The starting design is a helical minibinder of 88 residues, modelled against the endoribonuclease YbeY from Brevibacillus brevis. All structures and binding effects described here come from computation, and none has been measured.

Target sequence: MLSVEILHEEIEPIDENLQNLLVRCLEAAAKLEEVQGEVVVTLVNNERIHELNRDYRGVDRPTDVLSFAMNEPGEGEMEIFIDEDEASEFPNMLGDIIISVPKAHEQAEDYGHSFERELGFLTVHGFLHLLGYDHGTPEEEKEMFSRQEKVLEEIGLTR

Starting binder sequence: MSEEFMSEEERKEYNKLVKKFEKYLTSPRFRKYRDELKKAFEESESFDEAIERLRKILEKIPEEEKFARKFLKEMIKIIEKLRDRARR

Modelled complex:
């Protein structure tokens, strides 16, 4: 089961129905990928995402989406058990997805599809990055795109 | 009731715990609190001091940031368990 929190920074909150749509996108993606945990989606303006891109990535320009995965190369890094009873209910943090709402609007217009579809696409895209997908090769790009489209079709965000 | 400084062994165990916590503080959800959290971990000389400072930071986190608050609450619980084991 995926736990999702949607936050807004320096922008007006998006419509609640749209927030629920993003949650459904992530839940479908998590089901497809058979993963559990917590994810925070933070919706921001261009200025805020520019700061994050610069501060965390060294890239001095705005972007549409950023993903900040919790590092899992050493499995069990957050197995914090003080005694021999069961593990505490420590949250399984998958990471954070940051999306620029103004950039999503611009891209929806440029690509000729709905704002809802663009925001859903960026959300699923960011989530797959949290899970370790990348698109550094044509094969990786094709696989990532196929998984994104499968999720969007299940939710009804096709065009 | 009185604050007691961590022993050398308690400090080692506490530091291992803090190192694991600090990996999570790299998350953007903590960026507004990261410096205060790091100071609370690094400057505290007792478990009670660390717990008190973390609770004060928790009070600053808006209730809408439920996942950040939940994470900090769990950190506090783990430190409380470490303190309670040390007192036995």
């Amino acid at each position: 089961m995926l736990s999702v929190e949607i936050l807004h920074e320096e922008i007006e909150p998006i419509d609640e129905n749209l927030q629920n749509l993003l949650v459904r996108c992530l839940e479908a993606a998590a089901k497809l990928e058979e993963v559990q945990g917590e994810v925070v989606v933070t919706l921001v303006n261009n200025e805020r995402i520019h700061e994050l891109n610069r501060d965390y990535r060294g890239v001095d320009r705005p972007t549409d989406v950023l993903s900040f995965a919790m590092n899992e190369p050493g499995e069990g890094e957050m197995e914090i058990f003080i005694d021999e009873d069961e593990a505490s209910e420590f949250p399984n943090m998958l990471g954070d997805i940051i999306i620029s709402v103004p950039k999503a609007h611009e891209q929806a217009e440029d690509y000729g599809h709905s704002f809802e579809r663009e925001l859903g696409f960026l959300t699923v895209h960011g989530f797959l990055h949290l899970l370790g997908y990348d698109h550094g090769t044509p094969e990786e790009e094709k696989e990532m795109f196929s998984r994104q489209e499968k999720v969007l079709e299940e939710i009804g965000l096709t065009r | 009731m009185s604050e007691e400084f961590m022993s050398e062994e308690e400090r080692k165990e506490y530091n291992k715990l803090v190192k694991k916590f600090e990996k999570y503080l790299t998350s953007p959800r903590f960026r507004k609190y990261r410096d205060e959290l790091k100071k609370a971990f690094e400057e505290s000389e007792s478990f009670d001091e660390a717990i008190e400072r973390l609770r004060k930071i928790l009070e600053k986190i808006p209730e809408e940031e439920k996942f950040a608050r939940k994470f900090l609450k769990e950190m506090i619980k783990i430190i409380e368990k470490l303190r309670d084991r040390a007192r036995r």

The binder's first and fourth helices cover a largely nonpolar target surface, with Phe21, Tyr24, Phe71 and Ile78 gathered around the target's Phe90. The loop after the first helix reaches the target's strands, where binder Arg29 forms a salt bridge with Asp96. Binder Lys66 and Phe67 make backbone hydrogen bonds to target Glu5. This design serves as the initial working design, and each variant is made from and compared with the working design of the moment.

Ile78Phe with Arg85Ala, both in the fourth helix, gives a predicted loss. Phe78 keeps target Phe90 but trades Ile82 for Phe81, while Ala85 loses the arginine's contact with Ile82. Binder Phe21 also leaves target Ile80. A looser hold on this nonpolar target loop may be the cause, though the two mutations cannot be separated. Neither is kept.

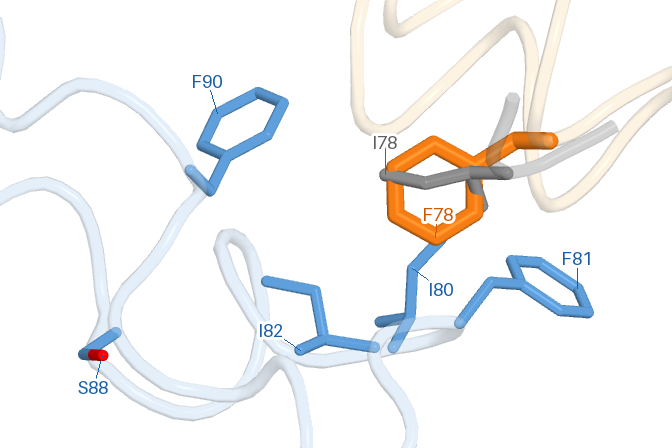
Ile78Phe is shown with target Ile80, Phe81, Ile82 and Phe90, with the old side chain gray, the new one orange and target residues blue. These views use one predicted model apiece and draw its polar contacts as dashes; the description keeps to bonds found in a majority of the models.

With Ser27Leu, in the loop after the first helix, predicted affinity rises. Serine hydrogen-bonds to target Asp96, whereas leucine lies against Phe68, Met70, Met93 and Gly95. Nearby, binder Pro28 gains target Ile98, and Arg29 adds a salt bridge to Glu38 and a backbone hydrogen bond to Asp96. Filling this hydrophobic site seems to outweigh the lost serine bond and the contacts that binder Lys70 and Glu74 give up. This variant becomes the working design.

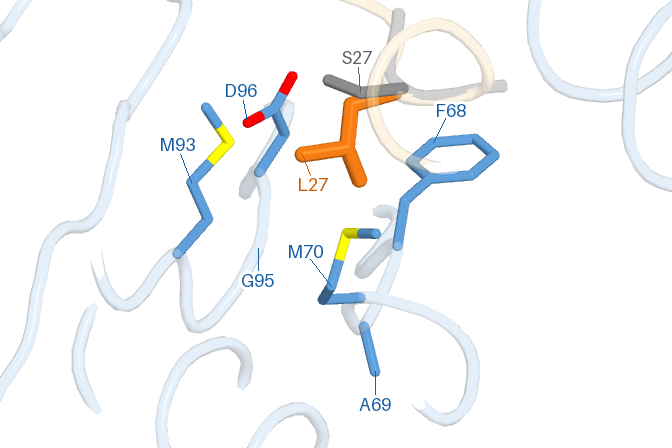
Ser27Leu is shown with target Phe68, Met70, Met93, Gly95 and Asp96.

Lys23Glu, in the first helix, has a neutral predicted effect. The salt bridge to target Glu77 disappears, and the glutamate only grazes Met70. That ion pair apparently contributes little, as is common where water competes for charges. Lys23 stays.

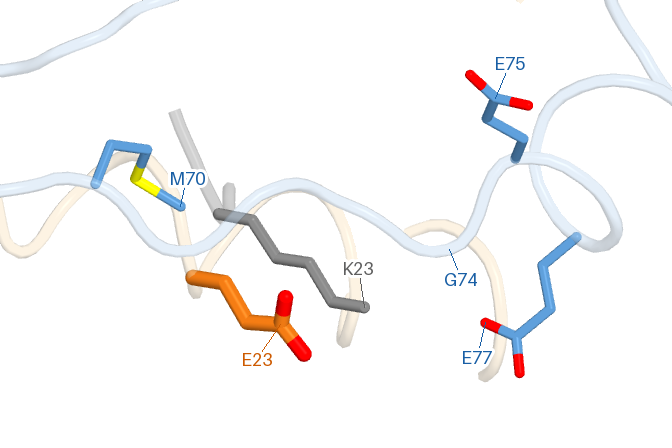
Lys23Glu is shown with target Met70, Glu75 and Glu77.

Lys66Arg, at the start of the fourth helix, leaves predicted affinity unchanged and is not adopted. Either residue bonds to target Glu5 through the backbone, so the side chain probably matters little. A new contact between binder Leu17 and target Ile82 brings no evident benefit.

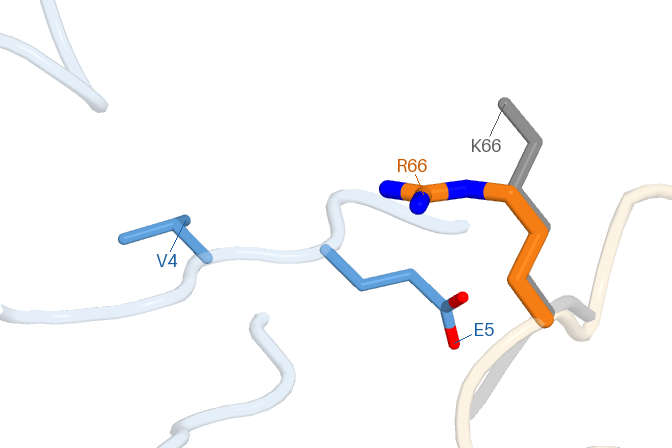
Lys66Arg is shown with target Val4 and Glu5.

The loop variant combining Leu27Phe and Arg29Lys is far less likely to bind, by the model. No reliable placement on the target emerges, so its contacts cannot be described. Phenylalanine may be too bulky for the leucine's site, and lysine may fail to reproduce the arginine's links to target Glu38, Gly95 and Asp96. Either or both could be responsible, and both are discarded.

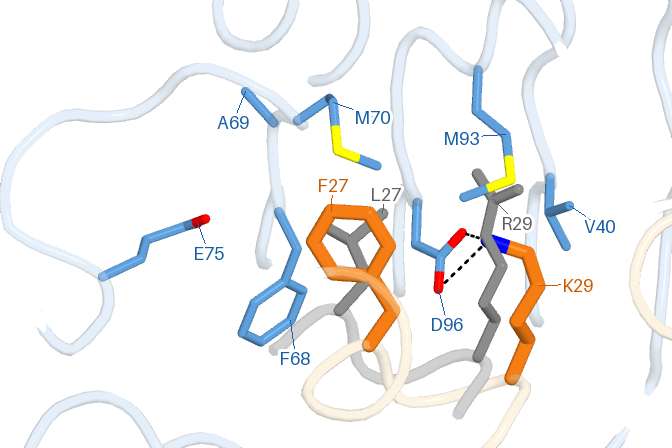
Leu27Phe and Arg29Lys are shown with target Val40, Phe68, Met70, Met93 and Asp96.

Lys20Phe in the first helix, together with Phe41Leu in the second, yields a predicted gain. At this stage Lys20 rests on target Met78, whereas the phenylalanine ring settles among Pro73, Glu77, Ile80, Phe81 and Phe90. Binder Leu17 also picks up target Ile80, and Thr26 gains a backbone hydrogen bond to Tyr56. Position 41 makes no lasting target contact with either side chain, so burial of the new ring is the likelier explanation, although it is not tested alone. Both mutations enter the working design.

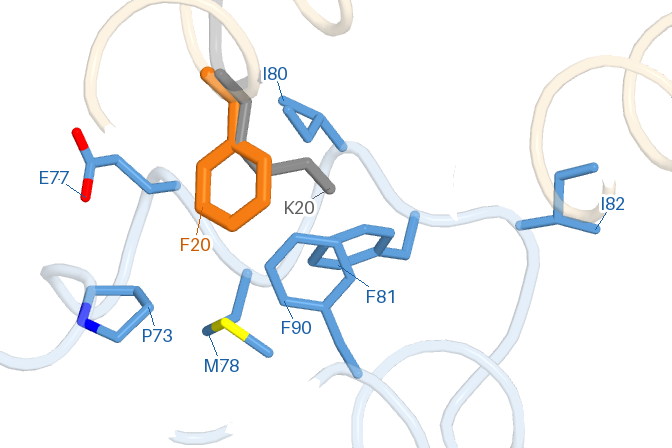
Lys20Phe is shown with target Pro73, Glu77, Met78, Ile80, Phe81 and Phe90.

Phe71Ile, in the fourth helix, is expected to make a weaker binder. Isoleucine keeps target Met93 but touches Pro91 instead of Phe90. Binder Leu17 and Phe20 also lose target Ile80, and Ile78 loses Glu86. The smaller, branched side chain probably cannot replace the ring against Phe90, unsettling the surrounding packing. Phe71 is retained.

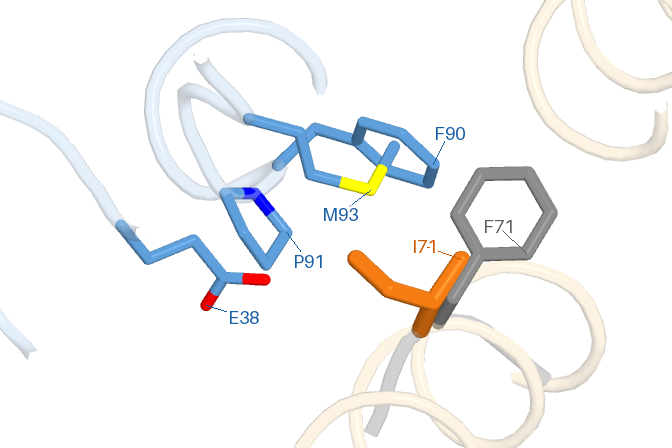
Phe71Ile is shown with target Glu38, Phe90, Pro91 and Met93.

For Glu64Arg, in the loop before the fourth helix, the predicted effect is neutral. Both side chains merely brush target Glu5 and Leu7, presumably too loosely for the charge reversal to matter. Glu64 stays.

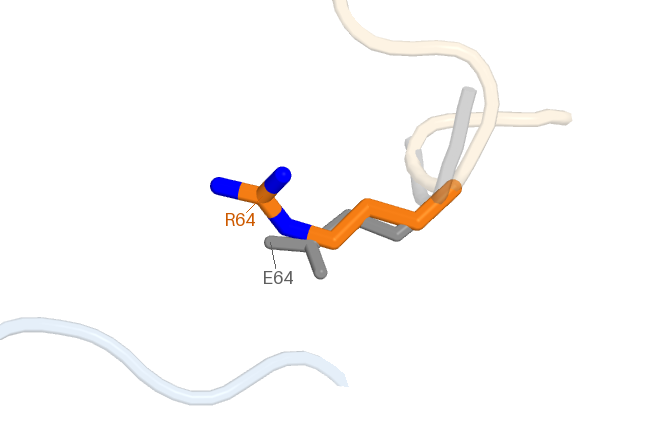
Glu64Arg is shown with no target residue near enough to be drawn.

Pairing Leu17Ile in the first helix with Lys70Asn in the fourth produces no predicted gain or loss. Ile17 meets target Ile80 as leucine does. Asn70 gives up the salt bridge that Lys70 makes with target Glu38 in the current working design, and only skims Pro91. Binder Leu27 also loses target Met93. These losses appear tolerable, but the pair is not carried forward.

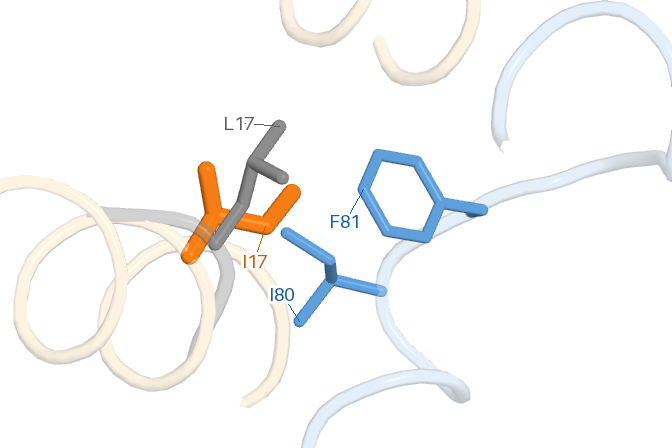
Leu17Ile is shown with target Ile80 and Phe81.

With Arg31Asn and Lys66Asn, predicted affinity holds steady. Arg31, in the loop after the first helix, pairs with target Glu9 and lies on Leu52, but also sits near the positively charged Arg48. Asn31 instead contacts and hydrogen-bonds to target Tyr56, which may be an even exchange. Asn66 preserves the backbone bond to target Glu5. Neither mutation is kept.

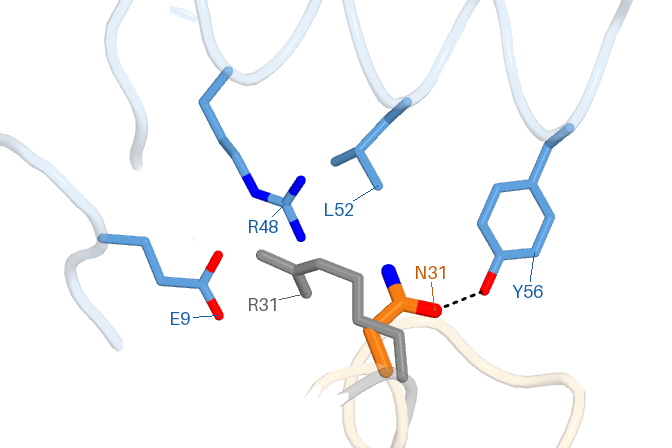
Arg31Asn is shown with target Glu9, Arg48, Leu52 and Tyr56.

Leu72Ile, in the fourth helix, is about as likely to bind as the working design, by the model. Neither side chain has a persistent target contact, consistent with a conservative swap away from the interface. Leu72 remains.

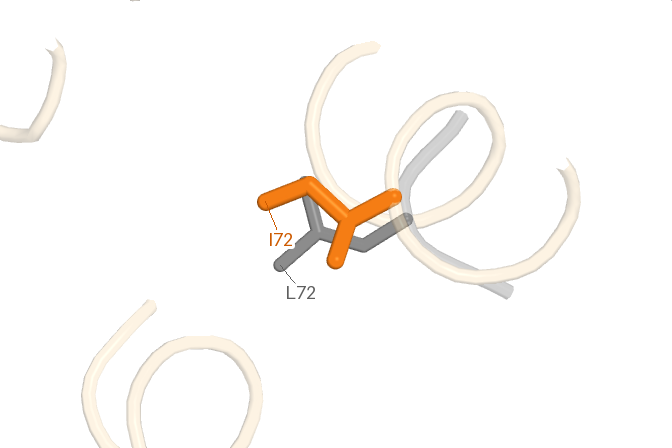
Leu72Ile is shown with no target residue within drawing range.

Ile78Leu has no appreciable predicted effect and is set aside. In the current working design, Ile78 lies against target Phe81, Glu86 and Phe90, and leucine meets the same residues. The site seems to accept either shape of a medium-sized aliphatic side chain.

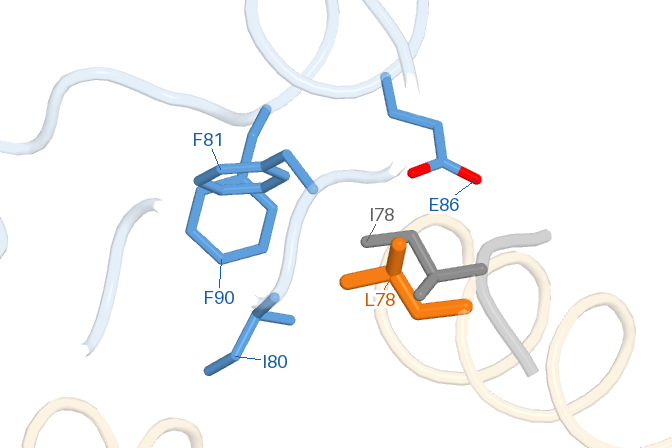
Ile78Leu is shown with target Ile80, Phe81, Glu86 and Phe90.

The variant carrying Phe20Trp and Glu64Gln is expected to bind about as well as the working design. Tryptophan keeps target Pro73, Phe81 and Phe90, exchanging Glu77 and Ile80 for Met78, while Gln64 stays at the fringe near target Glu5 and Leu7. Other contacts shift: binder Tyr24 gains target Pro73, Ile78 moves from Phe81 to Ile82, and Leu17 loses Ile80. The larger ring appears to rearrange the packing without improving it, and neither mutation is adopted.

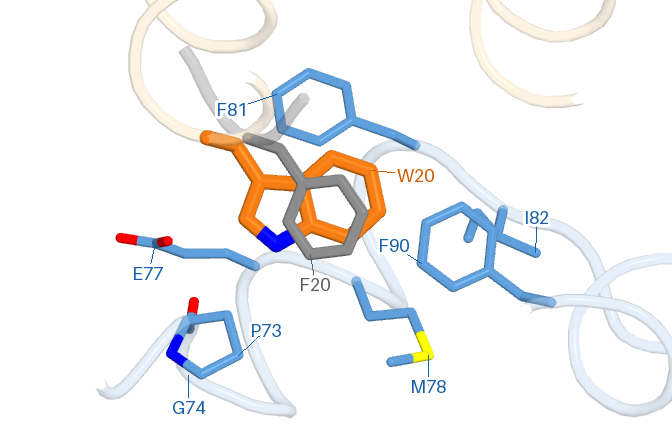
Phe20Trp is shown with target Pro73, Glu77, Met78, Phe81 and Phe90.

Glu65Lys with Leu82Asn leaves predicted affinity level. Loop position 65 rests on target Leu7 with either charge, probably through the side chain's hydrocarbon portion. In the fourth helix, Leu82 has only a glancing contact with target Ile82, and Asn82 is similarly marginal near Ile80 and Ile82. Binder Leu27 loses target Met93 without evident cost. The working design stands.

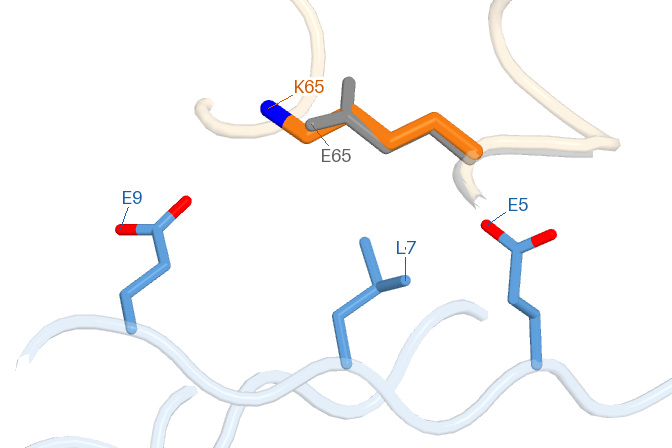
Glu65Lys is shown with target Glu5, Leu7 and Glu9.

The predicted effect of Lys23Arg is neutral. Arginine keeps the salt bridge to target Glu77, adding contact with Met70 and a hydrogen bond to the Asn71 backbone. Since glutamate is also tolerated here, this position seems to have little influence, and Lys23 is retained.

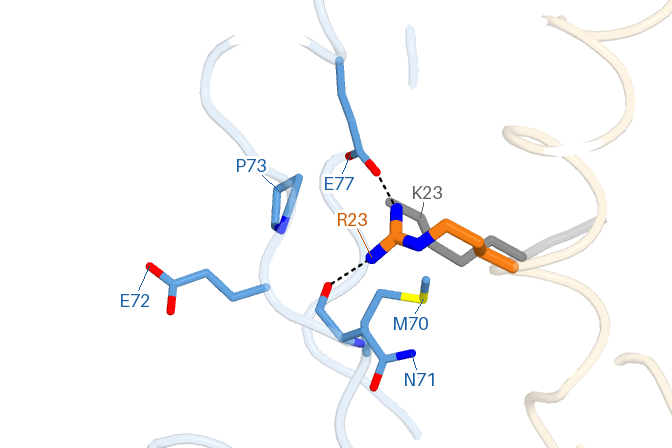
Lys23Arg is shown with target Met70, Asn71 and Glu77.

Arg31Leu brings no predicted change and is not kept. Leucine leaves target Glu9, Arg48 and Leu52 to lie on Tyr56, which binder Thr26 and Pro28 no longer contact. As with asparagine, relief from the repulsion with Arg48 may offset the lost salt bridge.

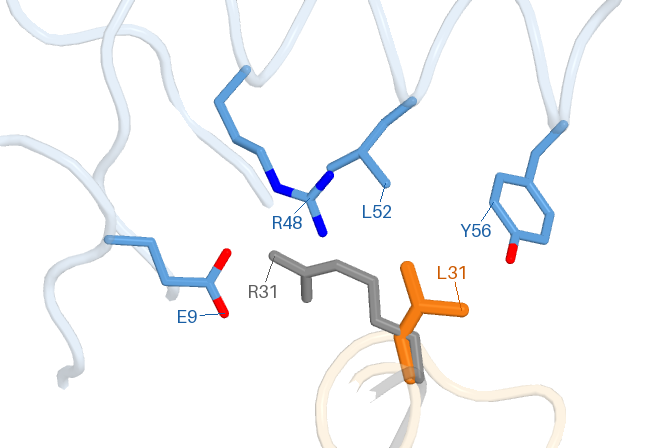
Arg31Leu is shown with target Glu9, Arg48, Leu52 and Tyr56.

With Phe67His and Lys81Glu, both in the fourth helix, predicted affinity falls. His67 keeps the phenylalanine's contacts with target Ser3, Val4, Glu5, Glu38 and Val40 and adds a hydrogen bond to Ser3, but puts a more polar ring against the valines. Glu81 leaves target Ile82 and brings a negative charge beside Glu86. Binder Leu17 and Phe20 lose target Ile80, despite some new packing elsewhere. Poorer burial, charge repulsion or both could explain the result, and neither mutation is carried forward.

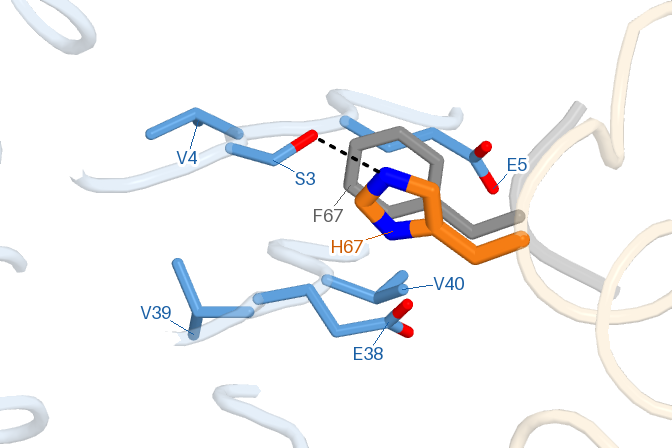
Phe67His is shown with target Ser3, Val4, Glu5, Glu38 and Val40.

The best design overall carries Lys20Phe, Ser27Leu and Phe41Leu. It is expected to be a much stronger binder than the starting design, and its interface is modelled with confidence.

Final binder sequence: MSEEFMSEEERKEYNKLVKFFEKYLTLPRFRKYRDELKKALEESESFDEAIERLRKILEKIPEEEKFARKFLKEMIKIIEKLRDRARR

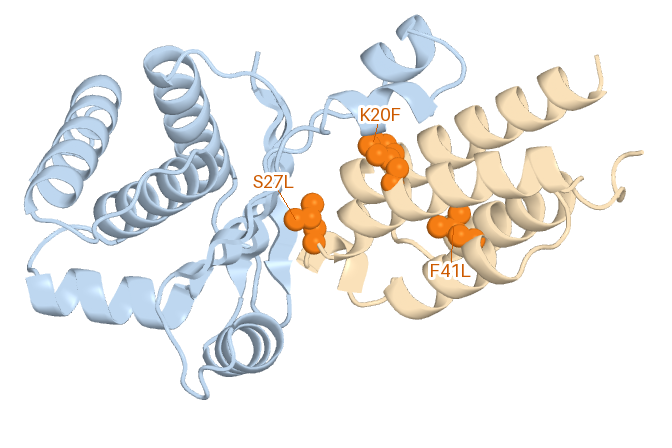
The final complex is shown with the target pale blue, the binder pale orange and the side chains that differ from the start as orange spheres.

Against this target, the predictions favor well-fitted hydrophobic side chains. Leucine suits binder position 27, among target Phe68, Met70 and Met93. Around target Phe90, they favor phenylalanine at binder position 71, an aromatic ring at 20, and isoleucine or leucine at 78. Binder Arg29, linked to target Glu38 and Asp96, and Phe67, lying on the target's strands, also appear worth preserving, although each is changed only alongside another mutation. Binder positions 23, 31 and 64 to 66 accept varied side chains, and rearranging their charges offers no predicted advantage.

The predictions argue against replacing the ring at position 71 with isoleucine, and against combining phenylalanine at 27 with lysine at 29. With less certainty about the individual cause, they also disfavor a polar ring at 67, an acid at 81 beside target Glu86, and extra bulk at 78 paired with a shortened side chain at 85.